A helical binder faced a mixed chemical problem on this target, a 4'-phosphopantetheinyl transferase superfamily protein from Phyllobacteriaceae. The site set nonpolar and aromatic side chains such as Leu54, Leu107, Tyr110 and Leu117 among polar ones such as Arg106, Arg111 and Ser114. A partner had to cover the greasy surface without depriving the polar groups of hydrogen bonds.

Target sequence: MKFKLSHEHRYWWPVTVAVPHPDKDKAGSFLEMSFRMQFEALPREEALALSKKLAGLEPAEAERHRYDDIVRVARDWDEDVLDENDEPIPFSAARLAAFMELSWFRLGVYRAWSSSLVGDAARKGN

Starting binder: SESPAEAIIQAMWDQVQKQARDFFREQAKNGGKSGNPEAEKRFLATLDYMLDRAIRIALELVLAQ

Here is the predicted structure of the unmutated complex.
């Protein structure tokens, strides 16, 4: 049986990341950085399966980081993701996974993703 | 006014962001290093749990429609 996702199942959503300031004289403040990420919409069956998986999570402090779900649904980011030379970093799942090791980066991405799931009716995709 | 789903998610994110900012400000007092590795480990585990929880709640709210 084939599962098709190609019918208009992707959308762009804004991501804002509060980056801890790198300068010592501005420690405790944050830089807001923005870009857009393309998410794949989850079919109902996959959304239900993910919801059940996440409902089983223990509140204990397991050392497990599971970015597998976001790495699967994130398909692209725009040209505003820049390296230290202000050059765009091409999207890849491997690069996303590497950036997700930064706690402030994954916080911003998860906030955007959760907002996109709920805010669909608020519709920026118009 | 926003839907009950949006209000729940927003309140959760306000709490998560407050805790994260407090943690990063404490790190800044130590020159960007955690002075307490166990506290850092617990913060990161709590953060990741809350990130997964926020997605779960968002999915449940969407699926209820």
């Amino acid at each position: 049986m084939k599962f098709k996702l190609s019918h208009e199942h992707r959308y762009w959503w804004p991501v804002t990341v509060a980056v801890p300031h790198p300068d010592k004289d501005k420690a405790g403040s944050f830089l807001e950085m923005s870009f857009r990420m393309q998410f794949e919409a989850l079919p109902r069956e996959e959304a239900l399966a993910l919801s059940k998986k996440l409902a089983g999570l223990e509140p204990a402090e397991a050392e497990r980081h599971r970015y597998d779900d976001i790495v699967r649904v994130a398909r692209d980011w725009d040209e505003d993701v820049l390296d230290e030379n202000d050059e765009p970093i091409p999207f890849s799942a491997a690069r996303l996974a590497a950036f997700m090791e930064l706690s402030w980066f994954r916080l911003g991405v998860y906030r955007a993703w959760s907002s996109s799931l709920v805010g669909d009716a608020a519709r920026k995709g118009n | 006014s926003e839907s009950p789903a949006e209000a729940i998610i927003q309140a959760m994110w306000d709490q998560v962001q407050k805790q994260a900012r407090d943690f990063f400000r404490e790190q800044a007092k130590n020159g960007g290093k955690s002075g307490n590795p166990e506290a850092e480990k617990r913060f990161l585990a709590t953060l990741d749990y809350m990130l997964d929880r926020a997605i779960r709640i968002a999915l449940e709210l969407v699926l209820a429609q």

The binder had 65 residues. Its first helix ran from the target's Val118 toward Phe30, and its second lay across the target helices bearing Leu54 and Tyr110. All structures and binding changes described here came from a prediction model's assessment of each variant, and none was measured.

The first step combined D52E and L59F, and the predicted effect was negative. Binder Asp52 had rested against target Leu54. The longer Glu gained a hydrogen bond to target Tyr110 but came near the like charge of Asp69, a possible source of repulsion. Binder Phe59 reached target Trp113 and gave up Ser51. Either mutation could have been responsible, and the starting sequence remained the working design.

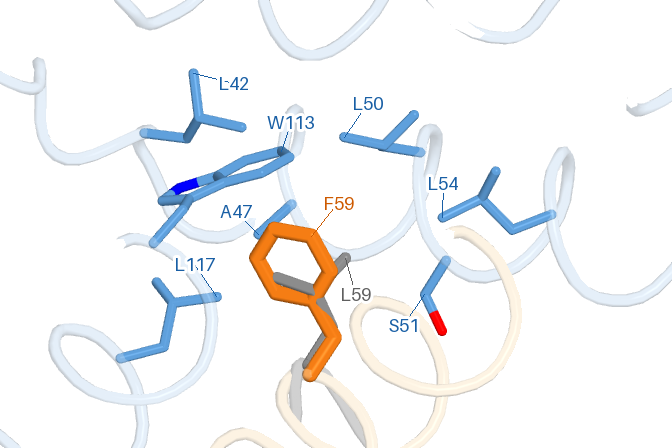
L59F, with the old side chain in gray, the new one in orange and target residues, including Ala47, Leu50, Trp113 and Leu117, in blue. In every panel, a dashed line is a polar contact in that particular model; only those that persist from model to model count as bonds in the text.

With A58H and L59T, the second step was expected to give a far weaker binder. Both original residues, on the second helix, had touched target Leu117, and the variant could not be placed reliably on the target. Crowding by His or loss of Leu's nonpolar surface was plausible, but neither could be confirmed.

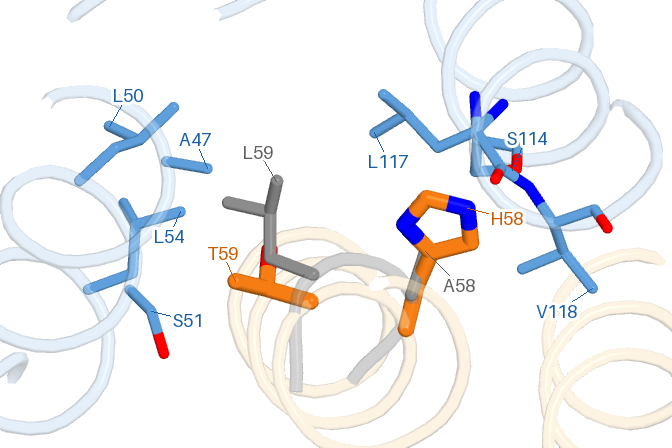
L59T and A58H laid onto the earlier design's pose, near target Leu50, Ser114 and Leu117.

Step three, A7R with R21K on the first helix, was predicted to strengthen binding. Binder position 7 made no consistent contact before or after, and Lys21 lay against target Phe30 as Arg had. Binder Gln10 gained a hydrogen bond to target Arg111, while binder Arg25 lost one to the backbone of target Gly28. These contacts did not clearly explain the gain. Both mutations entered the working design.

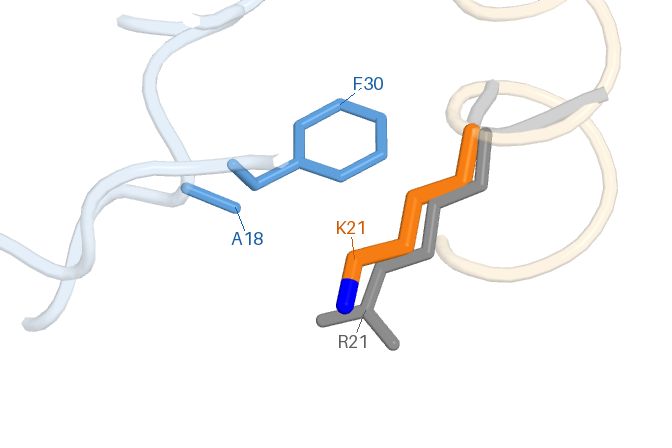
R21K beside target Ala18 and Phe30.

F24A and A54V, in step four, left predicted binding about the same. Binder Phe24 had met target Pro20, Phe30 and Trp104, whereas Ala reached only Phe30. Binder position 54 merely grazed target Ser114 with either side chain. The ring at 24 thus seemed dispensable, unless Val54 masked its loss. Neither mutation was kept.

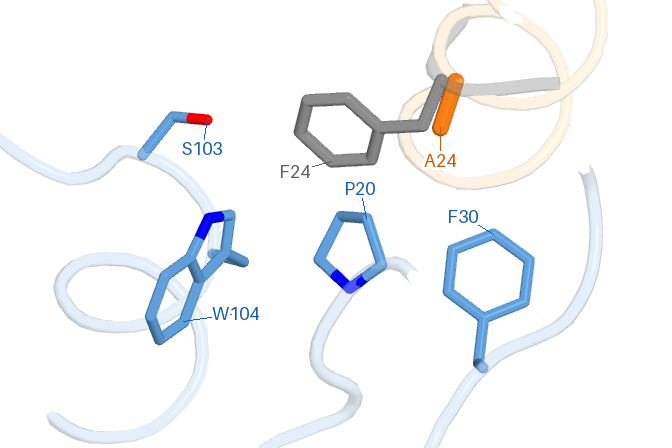
F24A among target Pro20, Phe30, Ser103 and Trp104.

Step five made A58S alone, with a positive predicted effect. Like Ala, binder Ser58 fitted against target Ser114 and Leu117, but its hydroxyl added a hydrogen bond to Ser114. Supplying a polar partner for very little extra volume was the likely benefit, and Ser58 joined the working design.

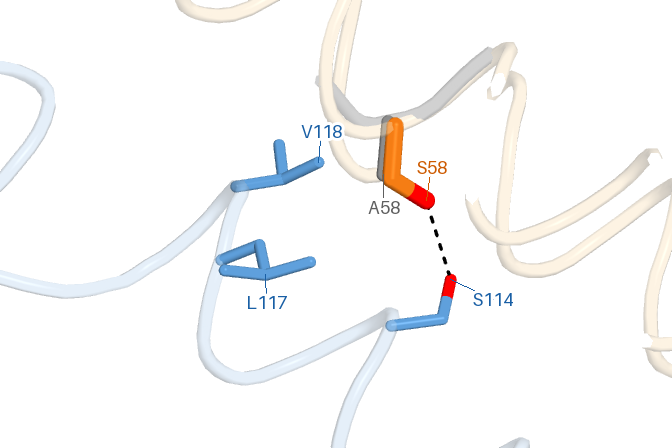
A58S beside target Ser114, Leu117 and Val118.

In step six, R56A with L63M made no appreciable difference to predicted binding. Binder Ala56 still touched target Leu54 and Ala55, and it gained a backbone hydrogen bond to Ser51. Binder Met63 retained the backbone bond to target Arg44 but left Ala47 and Leu48. Gains and losses may have cancelled, and the working design stood.

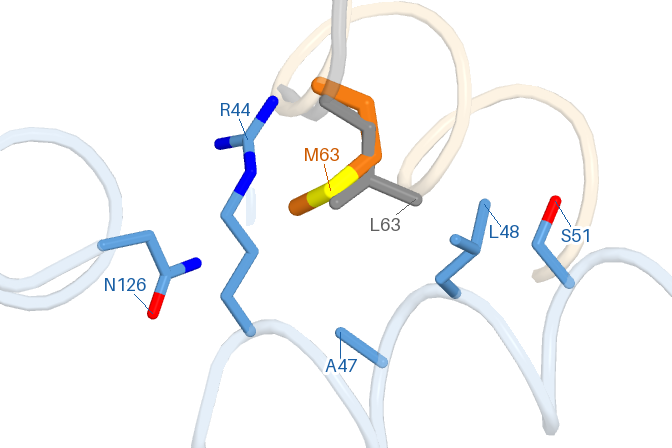
L63M near target Arg44, Ala47 and Leu48.

The seventh step, R25W with S58M, was predicted to weaken binding greatly. Binder Trp25 touched target Ala27 in place of Gly28 and Phe30. Met58 lost both the hydrogen bond to target Ser114 and the contact with Leu117, and the binder shifted on the target. A long side chain may not have fitted at 58, although Trp25 could also have contributed.

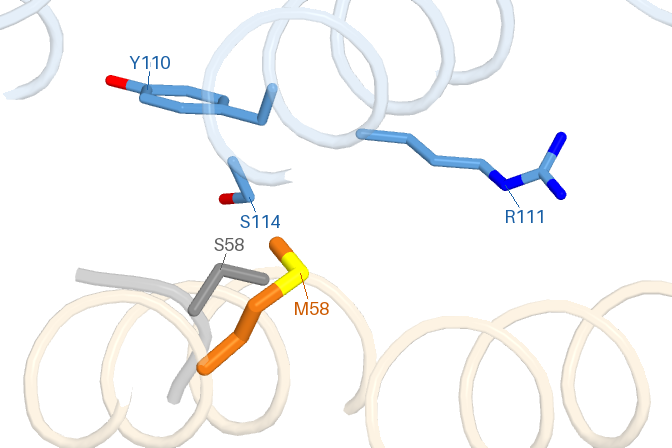
S58M near target Tyr110, Arg111 and Ser114, with the old binder laid onto the new pose.

Step eight paired F24M with D48S and was expected to yield a weaker binder. Met24 preserved the contacts with target Phe30 and Trp104 and added Ser103. Binder Asp48 had formed a salt bridge with target Arg106, which Ser replaced with hydrogen bonds to Arg106 and Glu63. Since position 24 had apparently tolerated Ala, the missing charge was the likelier cause, though it was not tested alone.

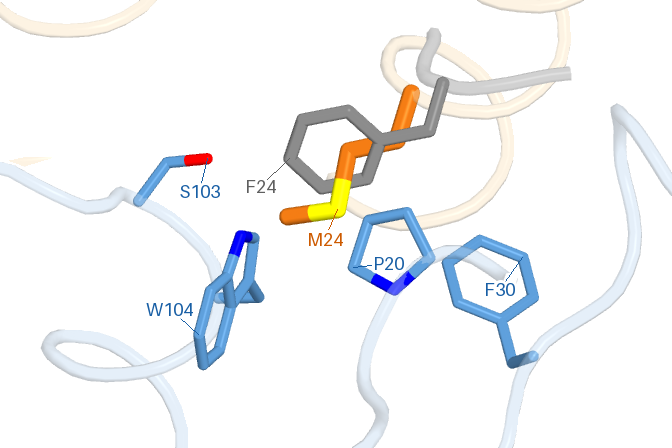
F24M among target Pro20, Phe30, Ser103 and Trp104.

For V16A and A45F, in step nine, the predicted effect was positive. Binder position 16 only brushed target Leu107, before and after. Phe45, on the second helix, settled against target Pro59, which Ala had not reached and which binder Tyr49 now left. Binder Trp13 also gained a backbone hydrogen bond to target Arg111, while binder Gln10 lost its bonds to target Arg111 and Ser115. The gain could not be assigned to either mutation, and both were carried forward.

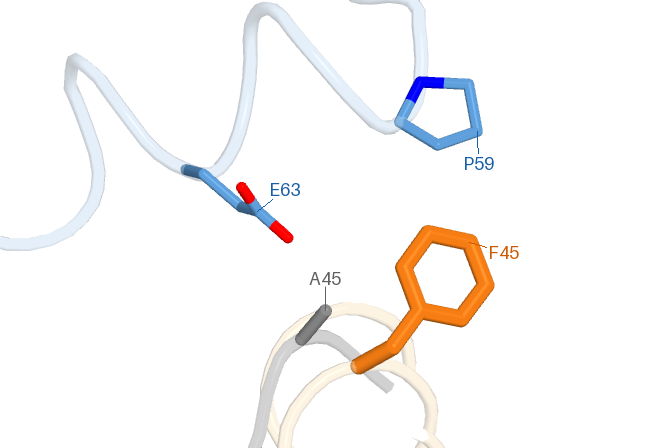
A45F beside target Pro59 and Glu63.

Step ten introduced Q17Y and F24I, giving what was expected to be a much weaker binder. Tyr17 touched target Leu107 as Gln had, Ile24 lost target Trp104, and binder Trp13 lost its backbone bond to target Arg111. Ala24 had also lacked the Trp104 contact without an evident penalty, so suspicion fell on the bulk of Tyr17 or the branched shape of Ile24.

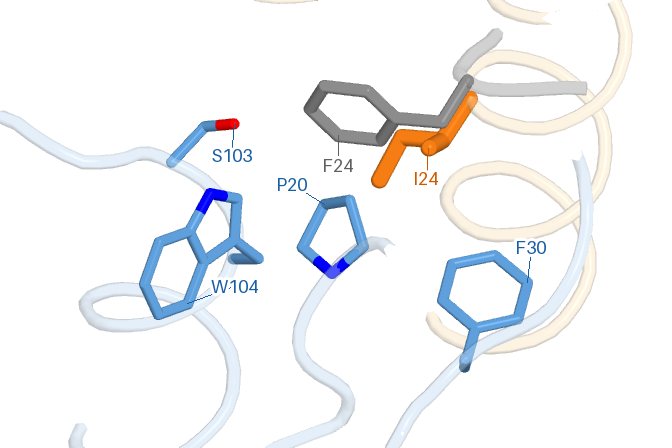
F24I among target Pro20, Phe30, Ser103 and Trp104.

On its own, L51F in step eleven was predicted to weaken binding. The ring met the same target residues as Leu: Arg106, Leu107 and Tyr110. Nearby, however, binder Trp13 lost contact with target Leu107, and binder Ser58 no longer lay snugly against target Ser114. The larger, rigid side chain probably disturbed the fit around it, and Leu51 stayed.

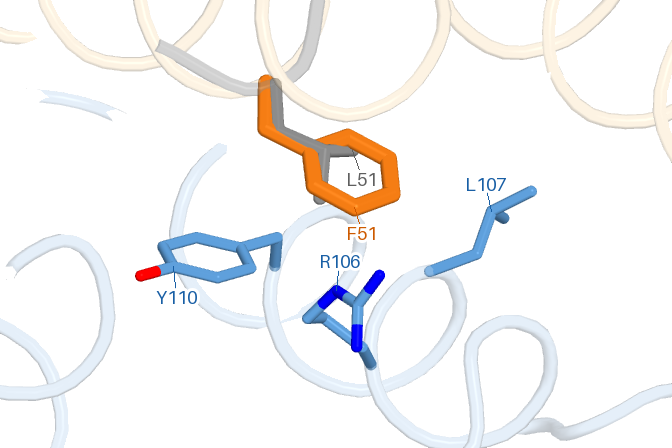
L51F against target Arg106, Leu107 and Tyr110.

Predicted binding was essentially unchanged by F45Q in step twelve. The binder traded a nonpolar contact with target Pro59 for a hydrogen bond to target Glu63. This suggested that the earlier gain did not require an aromatic ring here, though the working design retained Phe45.

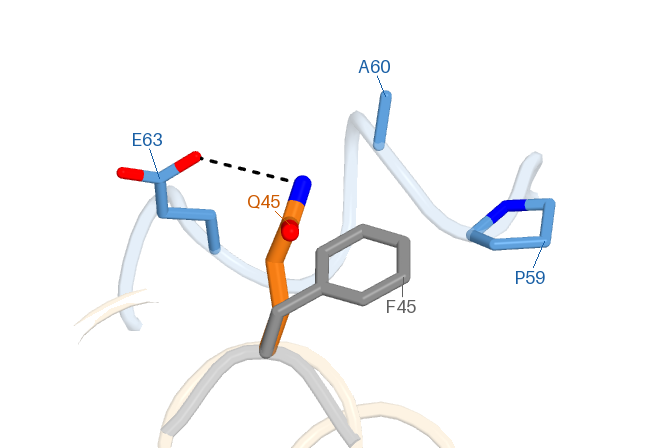
F45Q near target Pro59, Ala60 and Glu63.

Step thirteen, I55M, had a neutral predicted effect. Binder Met55 kept target Tyr110, Trp113 and Ser114 as neighbors but lost Leu54. A flexible nonpolar chain of similar size appeared able to cover this aromatic patch about as well as Ile, which was retained.

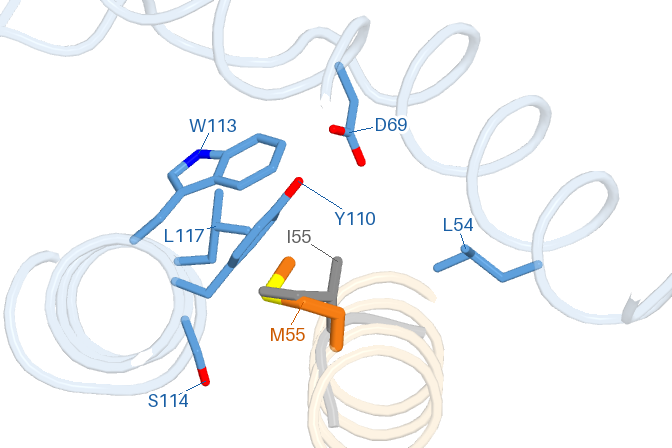
I55M among target Leu54, Tyr110, Trp113 and Ser114.

L51Y and Q65L came together in step fourteen, and the predicted effect was strongly negative. Binder Tyr51 abandoned target Arg106 and Leu107 for Arg66 and Trp113, keeping Tyr110. At the binder's tip, Leu65 lost target Ala121 and only skimmed Arg44. Binder Trp13 also lost its backbone bond to target Arg111 and its close fit against Ser114. The result agreed with a poor fit for rings at 51, although Leu65 may have added to the cost.

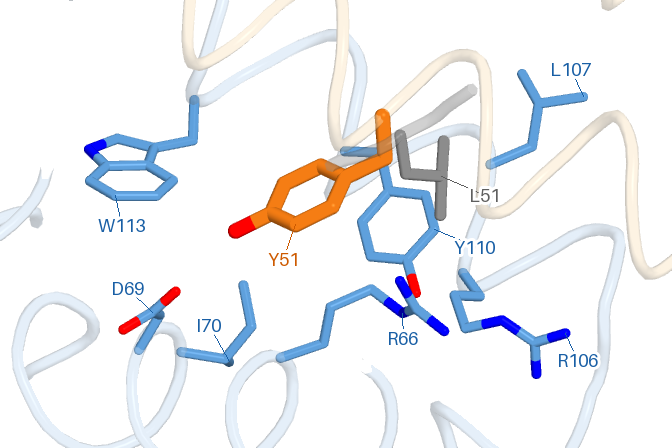
L51Y among target Arg66, Arg106, Leu107, Tyr110 and Trp113.

Step fifteen, S58L with L63S, was predicted to weaken binding sharply. Binder Leu58 could not hydrogen-bond to the hydroxyl of target Ser114, and it lost Leu117. Binder Ser63 kept its backbone bond to target Arg44 and its contacts with Ala47 and Leu48. Every enlargement beyond Ser at 58 had now accompanied a large predicted loss, which pointed to limited room, though each had come with a second mutation.

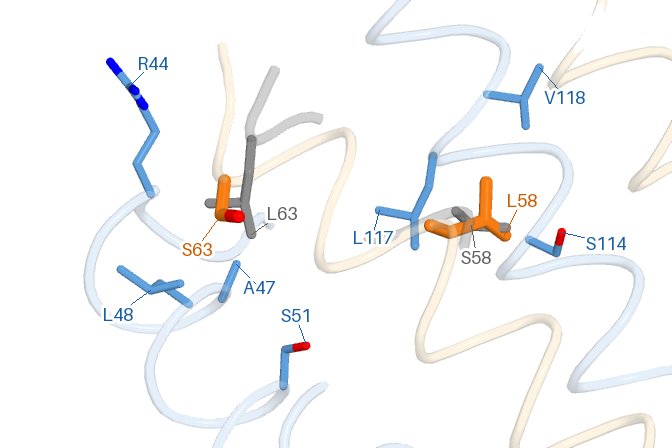
L63S and S58L near target Arg44, Ala47, Leu48, Ser114 and Leu117.

F45V, in step sixteen, was expected to bind about as well as the working design and was not adopted. Binder Val45 made only glancing contact with target Pro59 and Glu63. Covering Pro59 therefore seemed to matter little, raising the possibility that V16A had contributed to the gain in step nine.

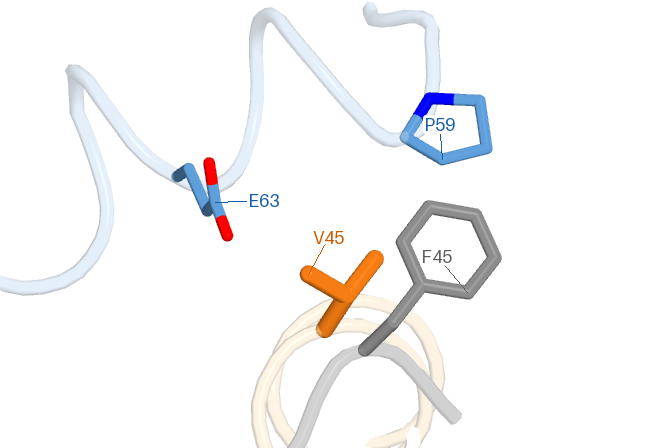
F45V near target Pro59 and Glu63.

In step seventeen, Q17Y with D52W had a negative predicted effect. Binder Trp52 kept target Leu54, spread over Leu57, Ala62, His65 and Tyr67, and hydrogen-bonded to Tyr110. Binder Tyr17 reached target Arg111 as well as Leu107, but Arg111 lost its salt bridge to binder Asp14 and its backbone bond with binder Trp13. The latter had vanished in both Tyr17 variants, suggesting that disruption around Arg111 outweighed any benefit of the added surface.

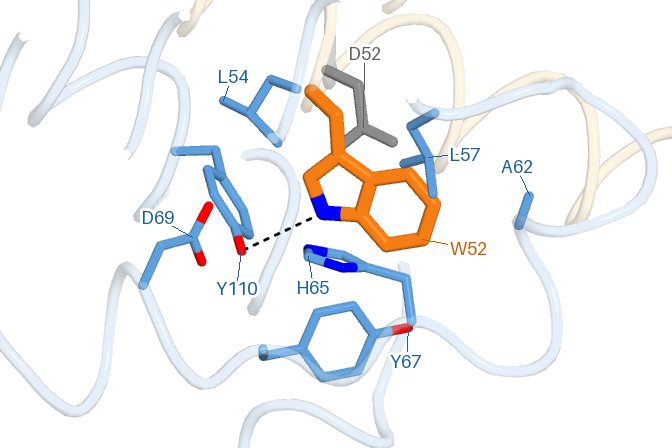
D52W among target Leu54, Leu57, Ala62, His65, Tyr67 and Tyr110.

The best design overall was the one from step nine, carrying A7R, V16A, R21K, A45F and A58S. It had a confidently modelled interface and was expected to be a far stronger binder than the starting sequence.

Final binder: SESPAERIIQAMWDQAQKQAKDFFREQAKNGGKSGNPEAEKRFLFTLDYMLDRAIRISLELVLAQ

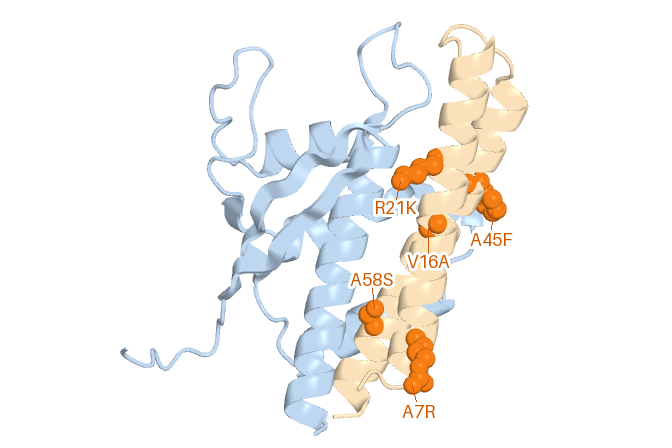
The final complex, with the target in pale blue, the binder in pale orange and the side chains that differ from the start as orange spheres.

The predictions favored a close-fitting nonpolar core with well-placed polar partners. Binder Trp13, never varied, and Leu51 covered target Leu107 and Tyr110. Position 55 accepted Ile or Met against target Tyr110 and Trp113, and binder Leu59 lay against target Leu50 and Leu117. The clearest single gain came from a small hydroxyl side chain, Ser58, paired with target Ser114. Binder Asp48 and Asp14 supplied negative charges for target Arg106 and Arg111, and both seemed worth keeping. Position 45, at the edge, accepted aromatic, polar or small branched residues.

The predictions disfavored an aromatic ring at binder position 51. Less certainly, because the mutations came in pairs, they argued against bulk at 58, Tyr at 17, Ile at 24, longer side chains at 52, and replacing Asp48 or Leu59. On this surface, added bulk tended to be disfavored wherever it came at the expense of neighboring contacts.